Designing a minibinder against a Bacillales methyltransferase

Our starting design is a 74-residue minibinder that lays its first strand alongside a strand of the target, a methyltransferase from Bacillales. All structures and binding effects here are computed rather than measured, and may be mistaken.

Target sequence: MYIKGGGKIICFEPHWISNMASYLLDGEKQSEFIQLGVLQKLFESDTQRNGKDGNIGMKIPIYLSELGVKNIECRVSDKVNFLDSNMHHNDKNDLYQSLKEEGIAGDPGDKQQFVERLIARGLTYDNALAQYEAALRFFKAFHLHSFLVYAPNMKITFGEIEC

Starting design: MSLILVIREDPLGGLSVENLDEGLIIPGLSKEDARELREMIREIEENPRISSRQIRRLADLVERLYRAYRRRQR

Structure prediction before any mutation:
Amino acid sequence: MYIKGGGKIICFEPHWISNMASYLLDGEKQSEFIQLGVLQKLFESDTQRNGKDGNIGMKIPIYLSELGVKNIECRVSDKVNFLDSNMHHNDKNDLYQSLKEEGIAGDPGDKQQFVERLIARGLTYDNALAQYEAALRFFKAFHLHSFLVYAPNMKITFGEIEC
Amino acid sequence: MSLILVIREDPLGGLSVENLDEGLIIPGLSKEDARELREMIREIEENPRISSRQIRRLADLVERLYRAYRRRQR
């Protein structure tokens, strides 16, 4: 009788900055509504402050290899959401509401509060202000009749664990 | 959302599942539960259209199995 020692590990982790880069809003300049450089600094500051690592989905394979996990495989799982301005109204409204519910183009709210929260998270005033202005522009530009493509992804890592 | 699962087989084909993020351990899944879990994982591995909703469903399945396990221990 064979006893196969070990098991399988499966990790599903996001990669925050790549997901922030995965939007296209038709009719807008990307650089004006998403501040990728600022967001990357923010996520790095979060790691230093509280250990939340927005790169974890890219690091998992390395960590598993260092721990001796065998037969490591890496996949990317995603869904492309296309808000088509021409789609049937009920379907369009459902998708639009779903995207807003996931935080797409969220209302940044009060400027002073938004900027203070980002400064507390380690951004400079100028970078926090730039992010506020981008978030406000995104909020104002995104509407039910927009063309938006949003293609988030999840990093999936499989491995075998020896007993 | 993060989800890290460790799935182990015993020599008789039974499964146990550990959710490392939540610290949840479910030993000895029934044959029906093991089949359901294997199928959901296979669908994720084979389908490039996997969404955060499908991953949430997997997490929900694991949580449901854990609750059922806790009830059986009484």

The binder's Leu3, Leu5 and Ile7 make backbone hydrogen bonds with the target's Phe12, Ile10 and Lys8, respectively. Its two helices lie against neighbouring side chains: Ile41 meets the target's Ile10, Glu45 forms a salt bridge with Lys8, and Ile55 and Leu58 rest on Phe12. Every edit is made on the binder, and each design is compared with the running best.

We begin with L20F+I55E+L58Q, and the modelled interface deteriorates. No reliable pose emerges. The binder's Leu20 only grazed the target's Ile9, whereas Ile55 and Leu58 covered its Phe12. Polar side chains probably suit that aromatic ring poorly, though the edits cannot be separated.

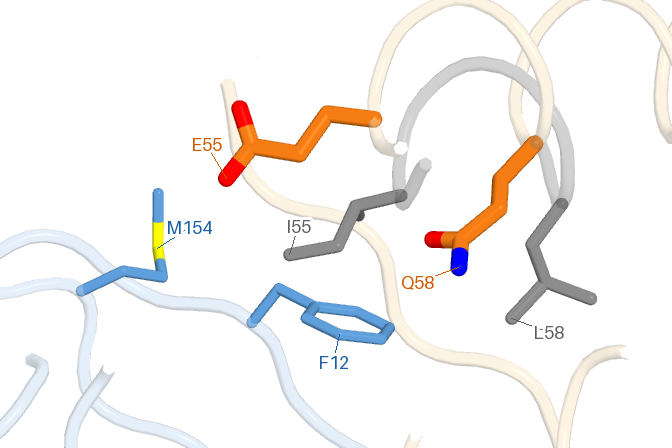
I55E and L58Q near the target's Phe12 and Met154, with old side chains in gray, new ones in orange and target residues in blue. Each close-up shows one of several predicted models, with close polar atoms joined by dashes; only those that persist from model to model count as bonds in the text.

With I41V+R49Q, the modelled interface improves. The smaller Val41 still reaches the target's Ile10, and loop residue Gln49 settles against its Asp78, which arginine merely brushed. Either edit could be responsible, and both enter the running best.

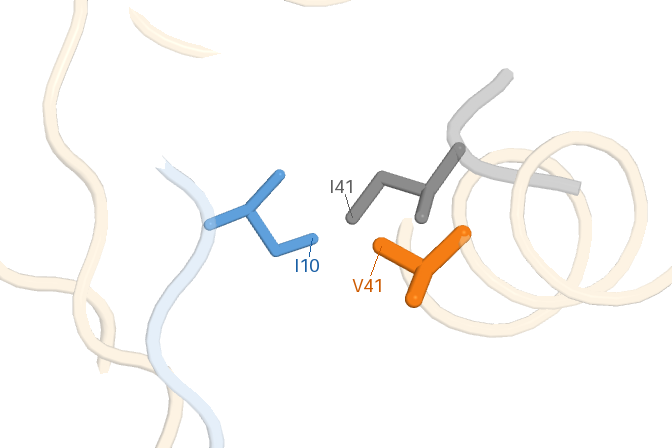
I41V beside the target's Ile10.

Next comes L3K+L5V, and the modelled interface deteriorates sharply, leaving no dependable pose. Both leucines belong to the pairing strand, and Leu3 also lay against the target's Phe12. A charge beside that ring and a shorter side chain at position 5 may each undermine the pairing.

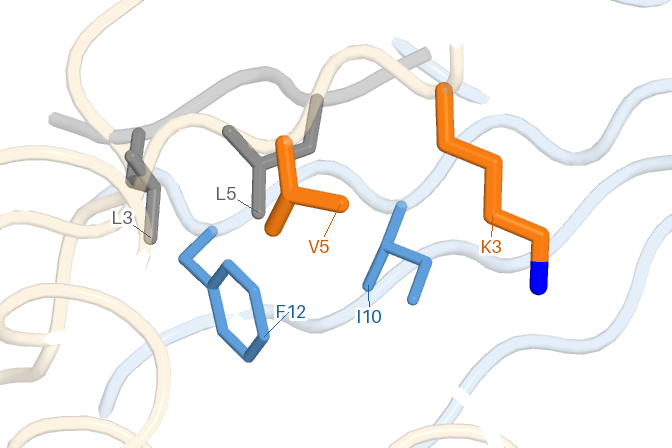
L3K and L5V, overlaid on the earlier pose, with the target's Ile10 and Phe12.

I44V+I55S makes the modelled interface deteriorate severely. The model cannot place the binder with confidence. Its Ile44 had touched the target's Phe158 and hydrogen-bonded through the backbone to Arg75, while Ile55 covered Phe12 and Met154. Shrinking both plausibly leaves this hydrophobic patch underfilled.

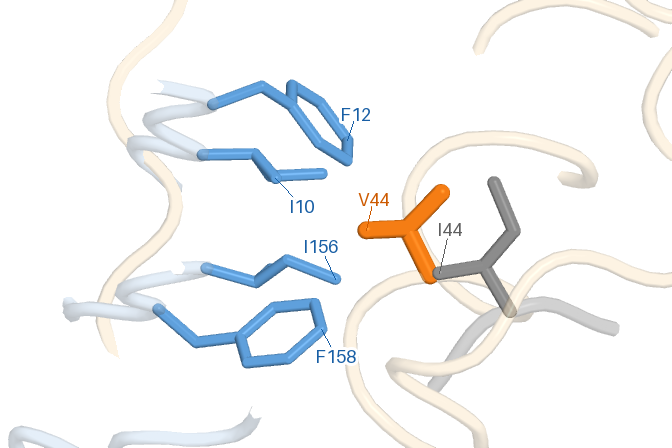
I44V near the target's Ile10, Phe12, Ile156 and Phe158.

For L3M+E45T, the modelled interface improves. The binder's Met3 preserves leucine's backbone pairing and packing with the target's Phe12. Thr45 stays against Phe158 but gives up the salt bridge to Lys8, which the binder's Val41 now touches. Backbone bonds from positions 45 and 47 to the target's Arg75 also go. The salt bridge seems dispensable, and we keep both edits.

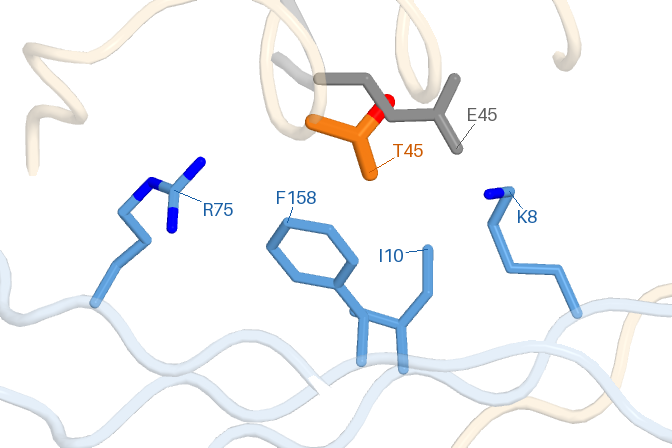
E45T among the target's Lys8, Ile10, Arg75 and Phe158.

Now take T45V+Q49K: the modelled interface deteriorates. Val45 retains the target's Phe158 and gains a backbone bond to Arg75, but Lys49 loses glutamine's light touch on Asp78, and the binder's Val41 leaves Lys8. Those losses may outweigh the gain.

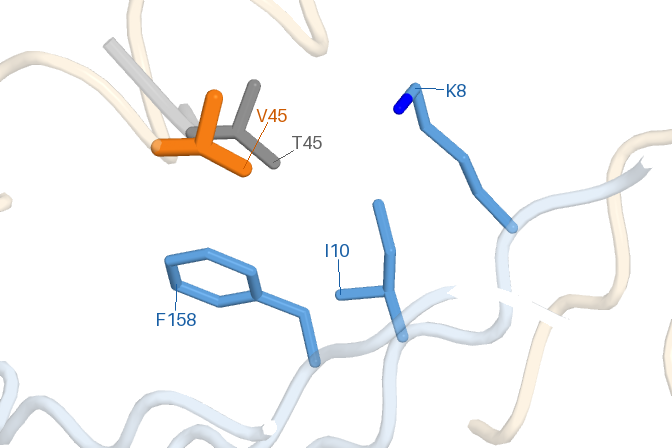
T45V with the target's Lys8, Ile10 and Phe158.

The single edit I7A causes the modelled interface to deteriorate greatly. No convincing pose remains. The binder's Ile7 paired with the target's Lys8 through its backbone, which alanine could also do. The side chain therefore seems to matter, perhaps because branched isoleucine favors a strand and helps hold it in place.

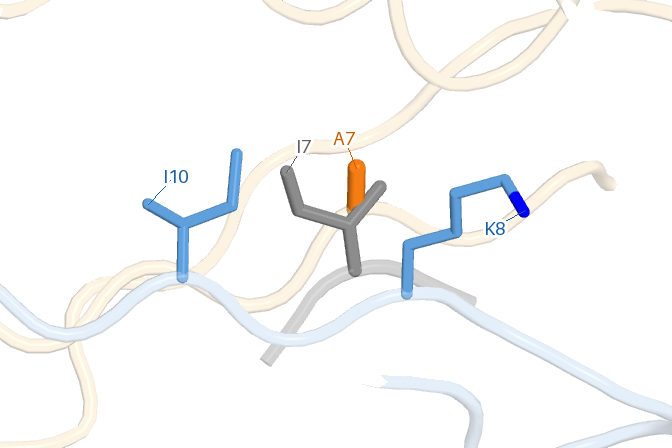
I7A beside the target's Lys8 and Ile10.

With M3S+I4F+I55Y, the modelled interface deteriorates badly, and the binder's placement becomes uncertain. Its Met3 and Ile55 had both contacted the target's Phe12, and Ile4 sat on Ile9 and Cys11. Serine removes hydrophobic surface, while the aromatic rings may crowd their sites. No single cause is isolated.

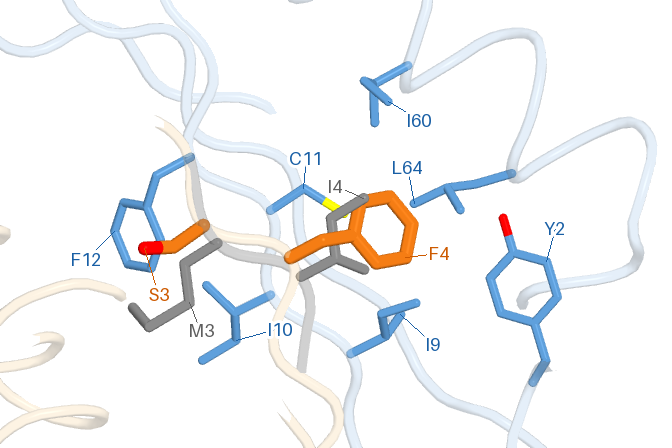
I4F and M3S with target residues including Ile9, Cys11 and Phe12.

We turn to I50P, and the modelled interface improves. Like isoleucine, this loop proline rests on the target's Arg75 and Ile156, but its backbone bonds to Ser77 instead of Asp78. The binder's Asn47 and Ser52 gain backbone bonds to Arg75 and Ser77, respectively, while some packing shifts elsewhere. Proline restricts backbone motion and may hold the loop in a useful shape. It joins the running best.

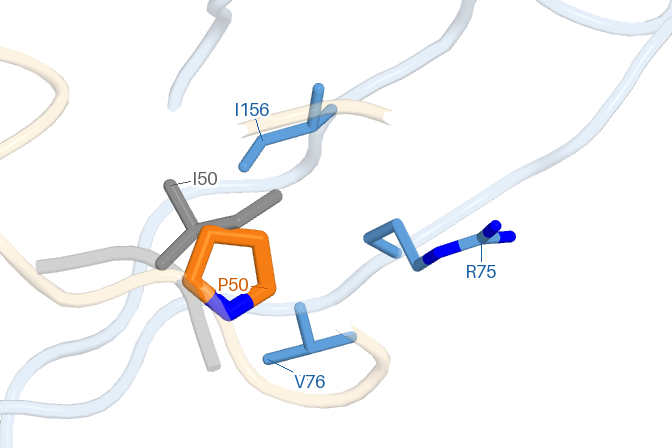
I50P against the target's Arg75, Val76 and Ile156.

S52Q leaves the modelled interface essentially unchanged. In the second helix, Gln52 keeps serine's backbone bond to the target's Ser77, adds a side-chain bond there, and leans on Asp78 and Lys79. The extra contacts bring no clear predicted benefit, so serine stays.

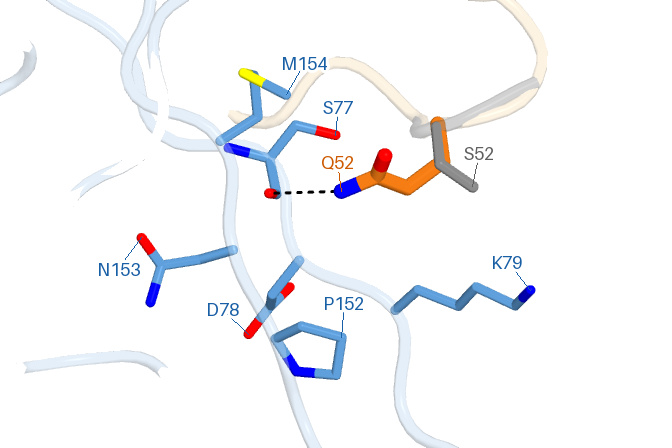
S52Q near the target's Ser77, Asp78 and Lys79.

Under R38V, the modelled interface deteriorates. Arg38, in the first helix, had no stable target contact. Valine touches the target's Met1, as the binder's Val41 now does, but the binder's Glu9 loses its backbone pairing with Gly6. That may be a poor exchange.

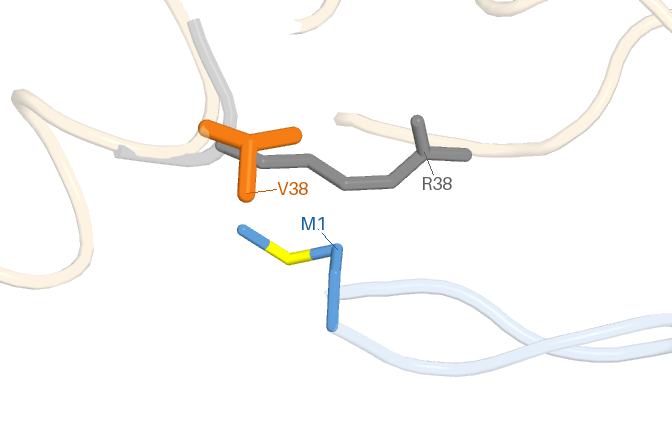
R38V beside the target's Met1.

Then comes G14I+N47A+S52D, and the modelled interface improves. Position 14, in the second strand, still makes no lasting target contact, and Ala47 keeps the backbone bond to the target's Arg75. Asp52 switches its backbone bond from Ser77 to Asp78 and meets Lys79, whose positive charge may suit it. The binder's Gln49 now engages Ser77 and Asp78, although Pro50 releases Ser77 and Ile55 leaves Met154. All three edits go forward, their individual contributions unresolved.

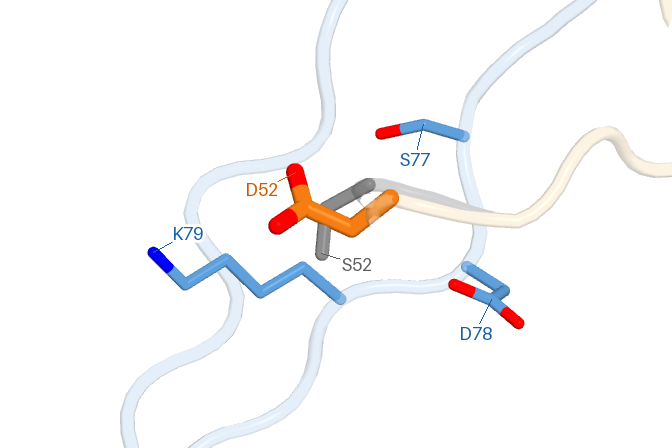
S52D with the target's Ser77, Asp78 and Lys79.

M40L makes the modelled interface deteriorate. Neither side chain at this first-helix position steadily touches the target, and the binder's Asp52 even gains backbone pairing with the target's Asp78. The contacts do not explain this result.

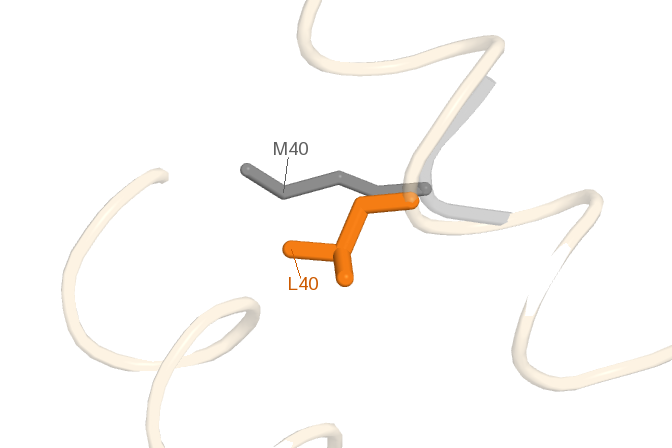
M40L, with no target residue close enough to draw.

After R42D, the modelled interface holds about level. Arginine made no persistent contact from the first helix, whereas aspartate touches the target's Met1 and bonds to its backbone. A chain end is often mobile and may offer little anchorage. We retain arginine.

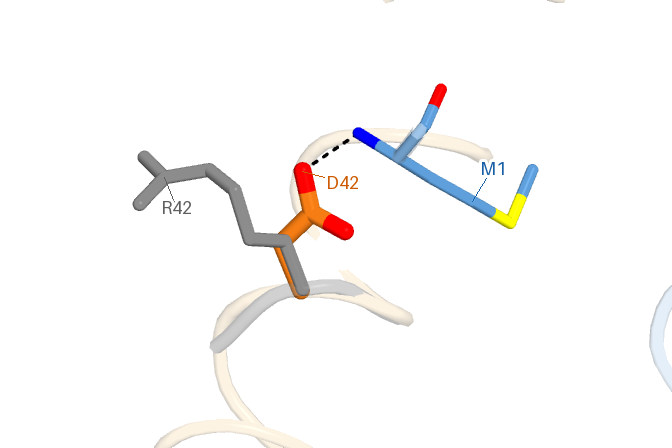
R42D near the target's Met1.

Combining I4T+R42D also leaves the modelled interface much the same. Asp42 again touches the target's Met1, and Thr4 takes over isoleucine's packing on Ile9 and Cys11. Threonine shares isoleucine's strand-friendly branching, which may explain the tolerance. Neither edit is kept.

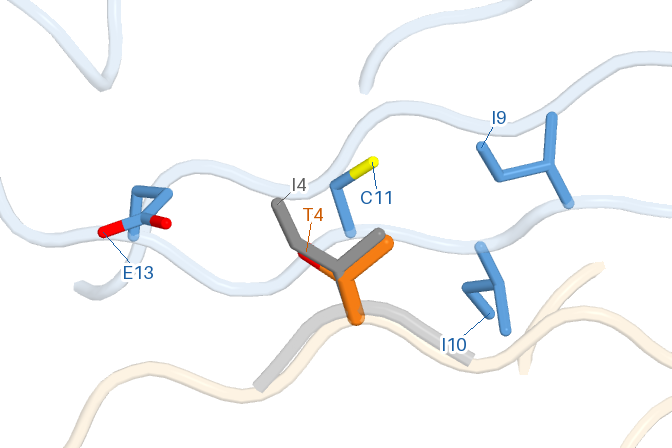
I4T with the target's Ile9, Ile10, Cys11 and Glu13.

For R8Y+A47E, the modelled interface deteriorates. Tyr8, like arginine, only skims the target's Gly6 and Gly7, and Glu47 retains the backbone bond to Arg75. However, the binder's Gln49 loses Ser77 and Asp52 loses its bond to Asp78. Added helix packing on the target's Ile156 and Met154 apparently fails to compensate.

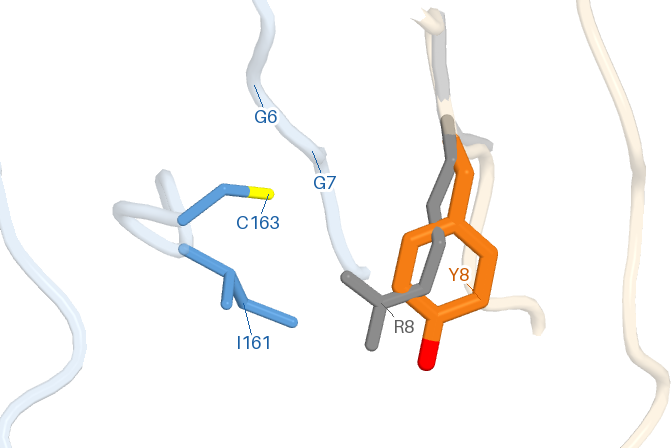
R8Y near the target's Gly6, Gly7, Ile161 and Cys163.

With M3L+I55V, the modelled interface deteriorates. Leu3 keeps methionine's contacts with the target's Phe12. Val55 also touches that ring but no longer reaches Ile156, which the binder's Ile44 picks up. Gln49 loses the target's Ser77, while Asp52 gains backbone pairing with Asp78. The shorter reach at 55 is a plausible cause, but leucine may contribute.

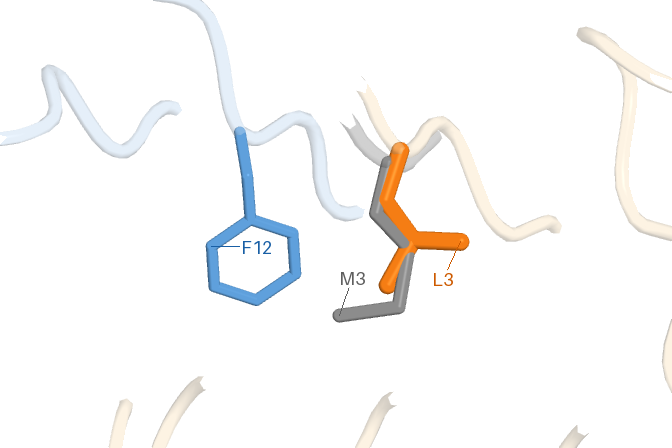
M3L against the target's Phe12.

The overall best is thus the design reached with G14I+N47A+S52D, carrying L3M+G14I+I41V+E45T+N47A+R49Q+I50P+S52D in all. Its modelled interface improves greatly on the start, and its pose is predicted with confidence.

Final design: MSMILVIREDPLGILSVENLDEGLIIPGLSKEDARELREMVREITEAPQPSDRQIRRLADLVERLYRAYRRRQR

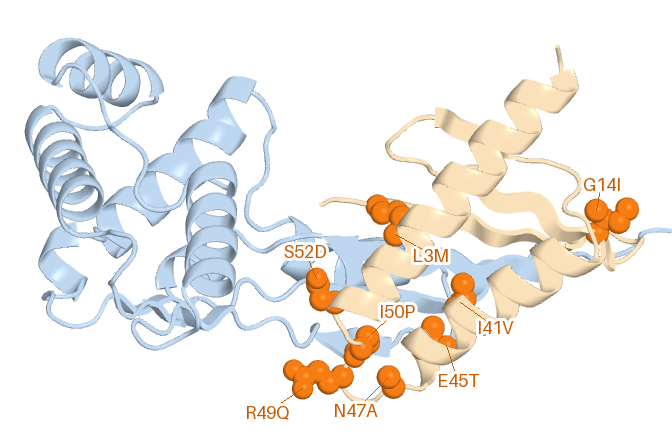
The final complex, with the target pale blue, the binder pale orange and side chains that differ from the start as orange spheres.

So what does this target want? The predictions favor a binder strand paired with the target's Gly6, Lys8, Ile10 and Phe12, using methionine or leucine at binder position 3, leucine at 5 and isoleucine at 7. Position 4 accepts branched isoleucine or threonine. They also favor hydrophobic cover for the target's Phe12, Ile156 and Phe158, supplied by the binder's Ile44, Ile55 and Leu58, with Thr45 alongside. Against the target's Arg75 to Lys79, they favor proline at 50, accompanied in the best design by Ala47, Gln49 and Asp52.

They argue against alanine at 7, valine at 38 and leucine at 40. Polar replacements around the target's Phe12, and smaller or bulkier residues at binder position 55, also look unfavorable, though that evidence comes from combined edits. Reaching for the target's Met1 brings no predicted advantage.